# Mutating a minibinder against an Actinomadura cold-shock protein

The target is a cold-shock protein from Actinomadura.

Target sequence: MPAGKVLRFDGIKGRGLITPEEGGAAITVHANDLQGDKYMFRPGAAVSYDIEHGDHGSKAVNVRLLDGDSPAILYALPGEMRDEESTSGDVLSMDEFIQEVTELIIRSMSTLSAEQIMELRTHLARFARSHKWIQE

Starting binder: SPEQAEILFEMVARLQRTFDDVEREFGLDPDDRDYRRFAREMFMAALAEILRMVQRGRSPEELREFIREWREAFREFLQ

Here is the predicted structure of the unmutated complex.
């Protein structure tokens, strides 16, 4: 049974994206295909679904939350502040970006040399700067 | 392997061009903070999958098909 995590759900447009657990491209989901209150499908929520193929690629249908899959909706603890939301905001420091990218590369691919990792990071940092994902 | 690294860098370049093409197609506002966060996360998820696919020895054709599917999901979400 296909499973994945919600990447984003736009409650106004009524559509979202799921990152498949077993790999592959993000798959779209529409609000009418959610089983449950759409507000429970927050980023990071674990879901199961069926795949339906359409004209512009696949979409997820019969989408439901998996048991124990709501860590983000646990209120992030009572009294969680706007500062934590700002910390997870739209812009990263260069150090935060480099840390995220380096961890991703190491977790995902074991065969790169240190030189290749550094080259890839430099390439990605330039791209991120050009798109204003990083400050400084 | 040297071949895997060459494929990886080629596919990362392709992902970057594809991302830029989608942004241009939809005329997206670079100052929209919610879009910027979404766009970064969308790109990083694709990068993670490309790294995994290259590690597993997937062919350049399979990687290009992944990028096409990713592009279509990105475009559909933005419409």
């Amino acid at each position: 049974m296909p499973a994945g995590k919600v990447l984003r759900f736009d409650g106004i447009k009524g559509r979202g994206l799921i990152t498949p657990e077993e790999g592959g491209a993000a798959i779209t989901v529409h609000a009418n295909d959610l089983q449950g209150d759409k507000y429970m499908f927050r980023p990071g929520a674990a879901v199961s679904y069926d795949i339906e193929h359409g004209d512009h690629g696949s979409k997820a249908v019969n989408v439901r939350l998996l048991d124990g899959d709501s860590p983000a909706i646990l209120y992030a603890l009572p009294g969680e502040m706007r500062d934590e939301e700002s910390t997870s905001g739209d812009v990263l420091s260069m150090d935060e970006f480099i840390q995220e990218v380096t961890e991703l590369i190491i977790r995902s691919m074991s065969t790169l040399s240190a030189e290749q990792i550094m080259e890839l990071r430099t390439h990605l940092a330039r791209f991120a700067r050009s798109h204003k994902w990083i400050q400084e | 392997s040297p071949e895997q690294a060459e494929i990886l860098f080629e596919m990362v370049a392709r992902l970057q061009r594809t991302f830029d093409d989608v942004e241009r197609e939809f005329g997206l506002d670079p100052d929209d903070r919610d879009y910027r966060r979404f766009a970064r996360e969308m790109f990083m998820a694709a990068l993670a999958e490309i790294l995994r696919m290259v590690q597993r020895g997937r062919s350049p054709e399979e990687l290009r098909e992944f990028i096409r599917e990713w592009r279509e999901a990105f475009r559909e979400f933005l419409q």

All structures and binding effects here are computed predictions that would need confirming at the bench.

## A48G, E49N and Q55E

Evaluate A48G, E49N and Q55E: is the predicted binder better, worse or equivalent?

Prediction: Worse. In the binder's second helix, Gly48 only grazes the target's Leu104, which alanine rested against, and Asn49 loses the target's Gly23. Glu55 still hydrogen-bonds to the target's Ser110. Thinner packing and glycine's poor helix propensity may explain the drop. The starting design remains the running best.

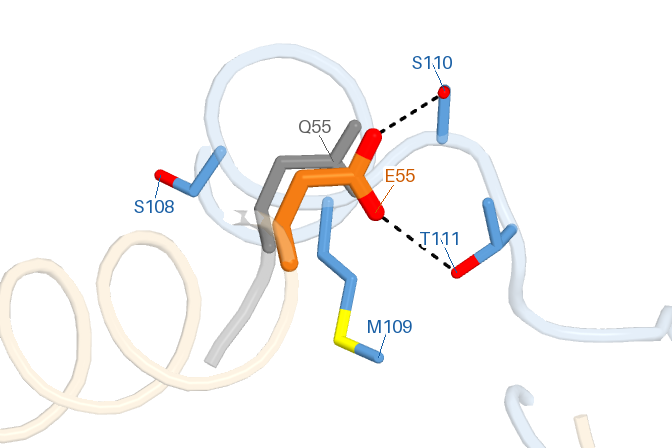
Q55E beside target Met109, Ser110 and Thr111, with the old side chain gray, the new one orange and target residues blue. Throughout, dashed lines are the polar contacts of just the one model drawn; some don't hold up in repeat predictions, and the text doesn't count them.

## L8I, F19R and Q79L

Is the binder predicted to bind better with L8I, F19R and Q79L?

Prediction: No, far worse. Phe19, in the binder's first helix, lies against the target's Phe127, His131 and Trp133. Arginine loses Phe127 and brings charge into this aromatic cluster, a plausible cost. At the binder's tip, Leu79 loses a backbone hydrogen bond to target Arg15. Ile8 additionally reaches target Leu120, but all three mutations are discarded.

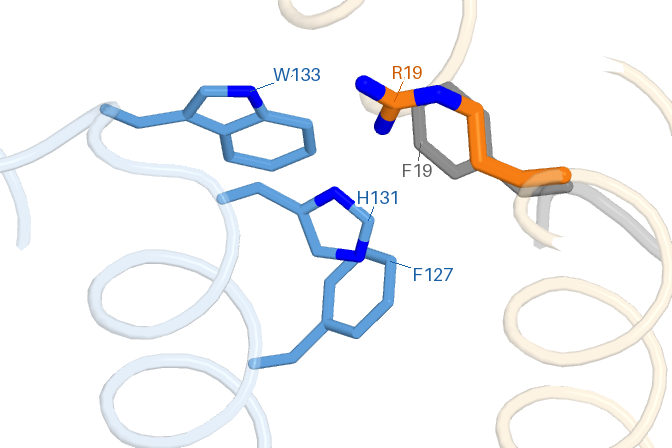
F19R with target Phe127, His131 and Trp133.

## R37N, M42R and F77Y

Is it true that R37N, M42R and F77Y would leave predicted binding unaffected?

Prediction: No, binding would drop. Asn37 removes a positive charge near the target's Arg8, but Arg42 gives up methionine's contact with target Leu17. In the binder's third helix, Phe77 covers the target's Arg8, Asp10 and Arg15 through Leu17, whereas tyrosine merely brushes Asp10. The binder also shifts position, which blurs individual effects. None is kept.

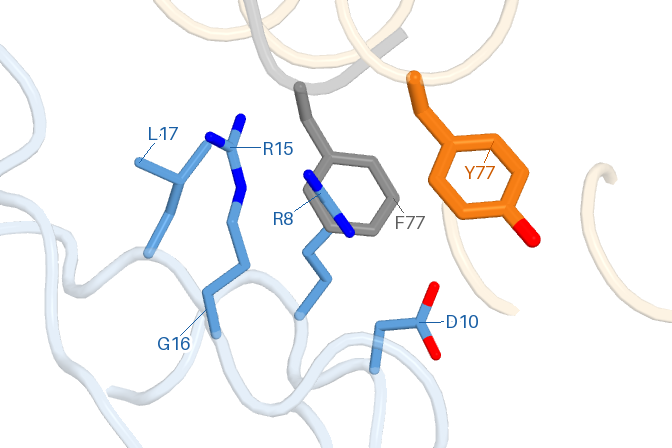
F77Y with target Arg8, Asp10, Arg15, Gly16 and Leu17.

## Q16F and Q55E

Will the modelled target be bound less tightly after Q16F and Q55E?

Prediction: No, about equally tightly. The binder's Phe16 extends glutamine's contact with target Phe127 to His123 and Leu124, while Glu55 preserves the hydrogen bonds to target Ser110. The extra packing brings no net gain, perhaps because the binder's Leu8 slips off target Met109. The running best is unchanged.

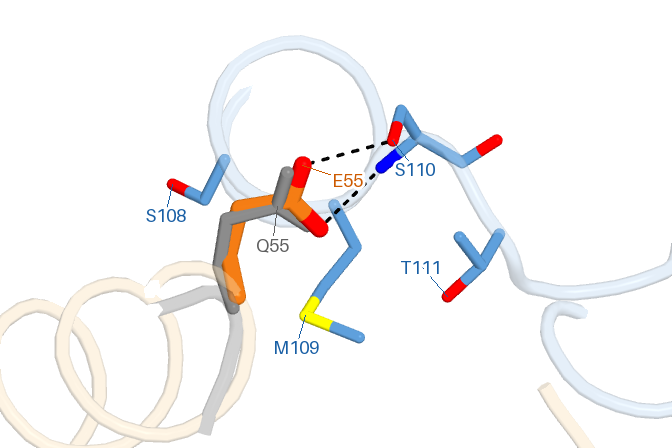
Q55E beside target Ser108, Met109, Ser110 and Thr111.

## F38I, L51M and R52F

Do F38I, L51M and R52F reduce predicted binding?

Prediction: Yes, sharply. The binder settles differently, and its Ile38 meets the target's Ile12 instead of Arg8 and Leu17. Phe52 trades arginine's hydrogen bond to the target's Glu22 backbone for contact with Asp69 and Pro71. Met51 retains leucine's partners, so losing the ring at 38 or the bond at 52 seems the likelier cause. The mutant is dropped.

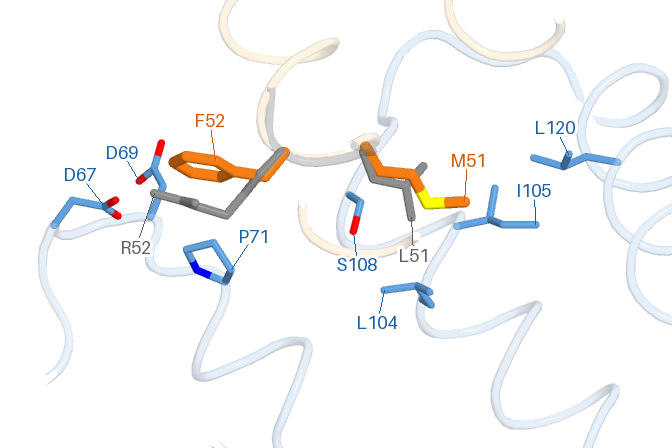
L51M and R52F near target Asp69, Pro71, Leu104 and Ser108, with the old binder laid onto the new pose.

## Q4H, F19L and F43Y

Is predicted binding gained or reduced with Q4H, F19L and F43Y?

Prediction: Neither; it is essentially unchanged. The binder's His4 maintains the hydrogen bond to target Thr111. Leu19 loses the target's His131 but holds Phe127 and Trp133, and Tyr43 still meets target Leu124, Phe127 and Trp133. This patch apparently accepts modest changes that preserve nonpolar packing. The starting design stays.

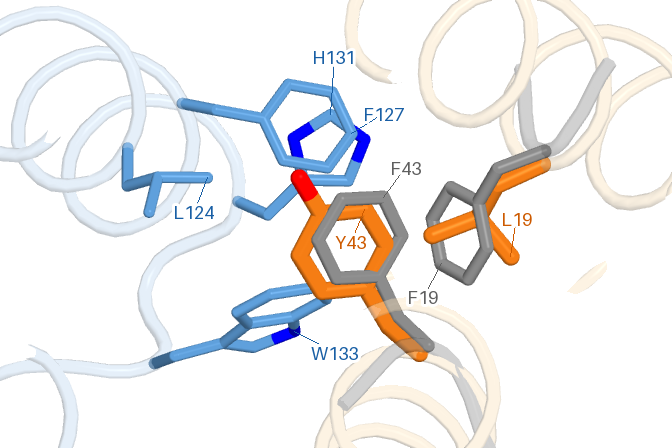
F43Y and F19L with target Leu124, Phe127, His131 and Trp133.

## Q4E, R40L and V54I

Evaluate Q4E, R40L and V54I: is the predicted binder better, worse or equivalent?

Prediction: Equivalent. The binder's Leu40 still touches target Trp133, but loses Leu92 and arginine's hydrogen bonds to the Gly89 and Asp90 backbone. Glu4 keeps the bond to target Thr111, and both it and Ile54 touch target Met109. Arginine's loop contacts seem dispensable, or are offset here. Nothing is carried forward.

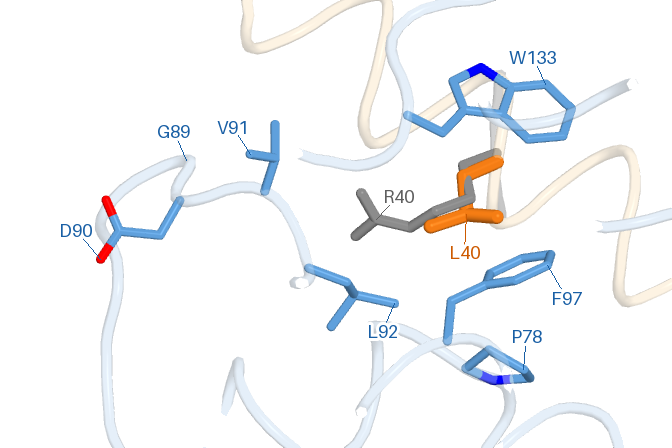
R40L near target Gly89, Asp90, Leu92 and Trp133.

## L51S, L78Q and Q79D

Is the binder predicted to bind better with L51S, L78Q and Q79D?

Prediction: No, much worse. The binder's Leu51 nestles among the target's Leu104, Ile105, Ser108 and Met109. Small, polar serine reaches only Ser108, probably leaving that greasy site underfilled. Gln78 loses a backbone hydrogen bond to target Lys13, and Asp79 swaps its backbone bond to target Arg15 for a salt bridge. The mutant is set aside.

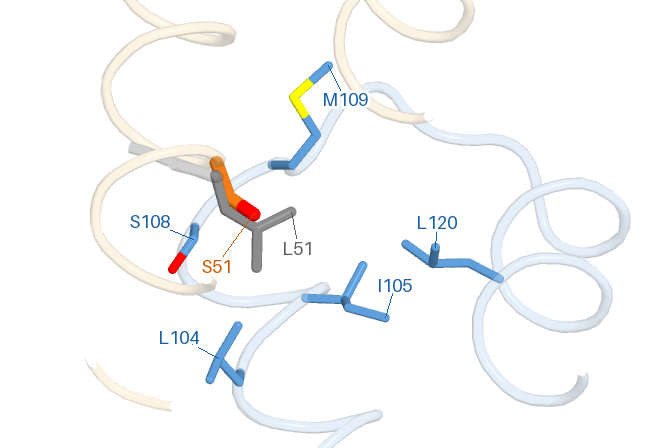
L51S with target Leu104, Ile105, Ser108 and Met109.

## R33F, A45I and E72Q

Is it true that R33F, A45I and E72Q would leave predicted binding unaffected?

Prediction: No, binding would rise. In the binder's second helix, Ile45 reaches Leu7 on a target strand, where alanine made no lasting contact. Phe33 stays against target Asp90 without arginine's salt bridge, and Gln72 lightly touches target His56. The new hydrophobic contact is an appealing explanation, though no mutation is tested alone. This mutant becomes the running best.

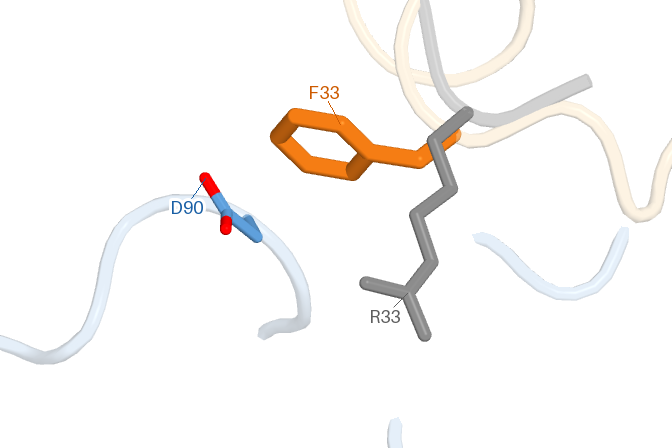
R33F beside target Asp90.

## L51I and E76Q

Will the modelled target be bound less tightly after L51I and E76Q?

Prediction: Yes, less tightly. The binder's Ile51 loses target Ile105, suggesting that branching close to the backbone fits this site less well. Gln76 keeps glutamate's contacts with target Arg15 and Thr28 and adds a hydrogen bond to the His56 backbone, although removing its charge could also matter. Neither mutation is kept.

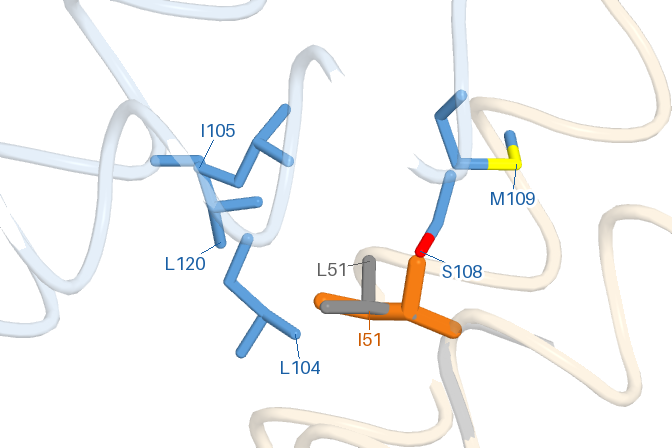
L51I with target Leu104, Ile105, Ser108 and Met109.

## F9M and F33L

Do F9M and F33L reduce predicted binding?

Prediction: No, binding holds. The binder's Met9 meets the same target helix residues as phenylalanine: Glu119, Leu120 and His123. Leu33 only skims target Asp90 and Val91, where phenylalanine leaned on Asp90. Neither position appears to need a ring. The running best stays.

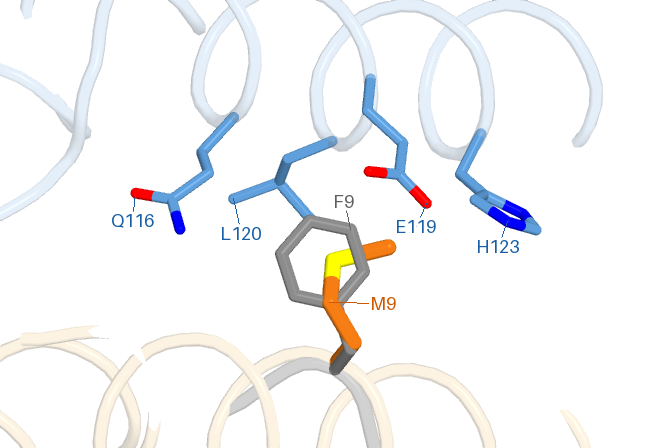
F9M with target Gln116, Glu119, Leu120 and His123.

## D20G and F77W

Is predicted binding gained or reduced with D20G and F77W?

Prediction: Greatly reduced. Gly20 loses aspartate's contact with target Phe127 and hydrogen bond to His131, and may loosen the binder's first helix. Trp77 keeps phenylalanine's partners, but the binder's Leu78 and Gln79 lose their backbone bonds to target Lys13, perhaps displaced by the larger ring. Both mutations are discarded.

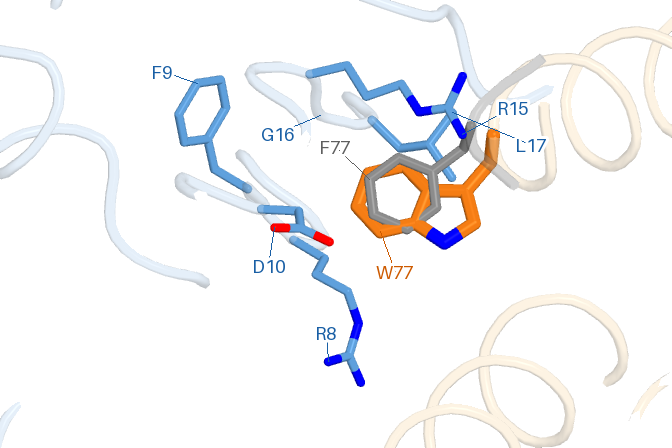
F77W with target Arg8, Asp10, Arg15, Gly16 and Leu17.

## M42L and Q55E

Evaluate M42L and Q55E: is the predicted binder better, worse or equivalent?

Prediction: Better. The binder's Leu42 contacts target Leu7, where methionine touched Leu17. Glu55 retains glutamine's contact with target Met109 and hydrogen bonds to Ser110, and now nestles against that serine too. Q55E gave no gain in earlier combinations, which hints at Leu42 without isolating it. Both mutations join the running best.

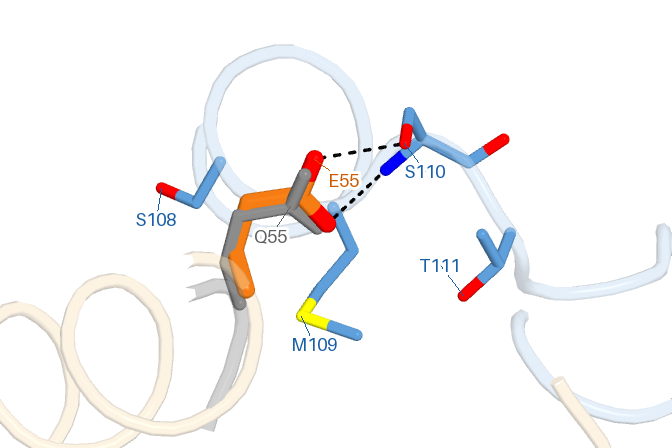
Q55E beside target Ser108, Met109, Ser110 and Thr111.

## L8M and E55L

Is the binder predicted to bind better with L8M and E55L?

Prediction: No, about the same. The binder's Leu55 cannot make glutamate's hydrogen bonds to target Ser110 and instead rests on Met109 and Thr111. Met8 adds target Leu120 to leucine's partners, Met109 and Leu112. Extra nonpolar contact may balance the lost bonds. The running best is unchanged.

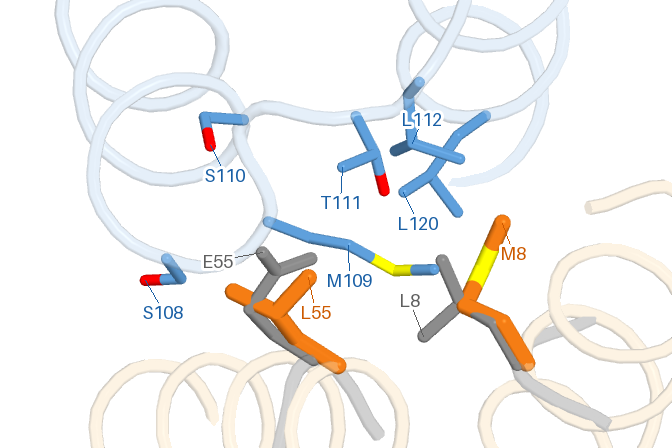
E55L and L8M near target Met109, Ser110, Thr111, Leu112 and Leu120.

## F9M, F38Y and Q79L

Is it true that F9M, F38Y and Q79L would leave predicted binding unaffected?

Prediction: No, binding would drop steeply. The binder's Phe38 sits against target Leu7, Arg8 and Leu17, whereas tyrosine finds no stable contact, possibly because its hydroxyl fits poorly. Leu79 loses the backbone bonds to target Lys13 and Arg15. Met9 keeps its position's contacts and was tolerated earlier, so suspicion falls on the other two. None is kept.

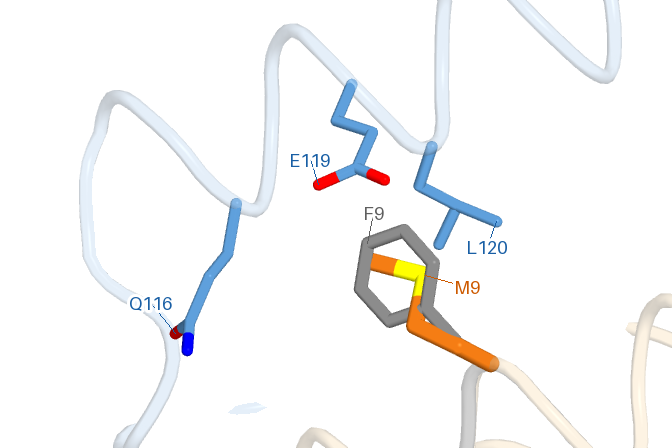
F9M with target Gln116, Glu119 and Leu120, with the old binder laid onto the new pose.

## F19Q and F43Q

Will the modelled target be bound less tightly after F19Q and F43Q?

Prediction: Yes, far less tightly. Together, the binder's two phenylalanines cover the target's Leu124, Phe127, His131 and Trp133. With glutamines, the binder cannot be placed reliably, so its new contacts are unknown. Polar amides are probably poor substitutes on this largely hydrophobic surface. The mutant is rejected.

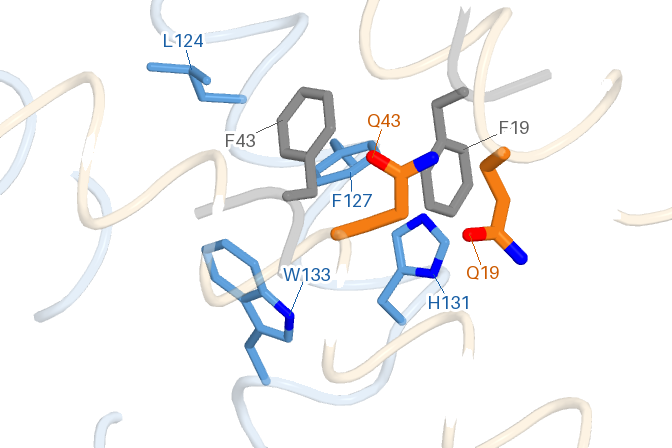
F43Q and F19Q with target Leu124, Phe127, His131 and Trp133.

## What this target wants from a binder

The best design overall carries R33F, M42L, A45I, Q55E and E72Q. It is predicted to bind better than the start, with a confidently modelled interface.

Final binder: SPEQAEILFEMVARLQRTFDDVEREFGLDPDDFDYRRFARELFMIALAEILRMVERGRSPEELREFIREWRQAFREFLQ

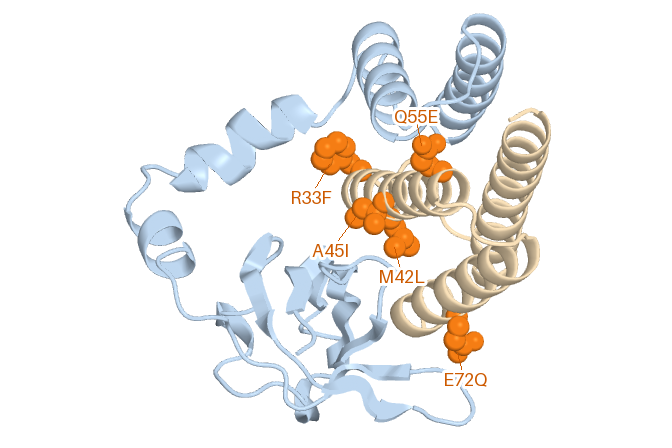
The final complex, with the target pale blue, the binder pale orange and the changed side chains as orange spheres.

Because mutations came in groups, preferences at single positions are inferences. Against the target's helices, the predictions favor hydrophobic packing: phenylalanine or leucine at binder position 19 and an aromatic ring at 43, facing target Phe127 and Trp133, and leucine at 51, facing target Leu104 and Ile105.

Against the target's strands, they favor phenylalanine at binder positions 38 and 77, plus Leu42 and Ile45 beside target Leu7. They also favor keeping the binder's Asp20 and the backbone hydrogen bonds from its tail to target Lys13 and Arg15. Binder positions 4, 8, 9, 16, 33, 40, 54 and 55 look more forgiving.

The predictions argue against arginine or glutamine in the aromatic cluster, shrinking or reshaping the binder's Leu51, glycine in its contacting helices, and replacing its Phe38 or Phe77, even with another aromatic residue.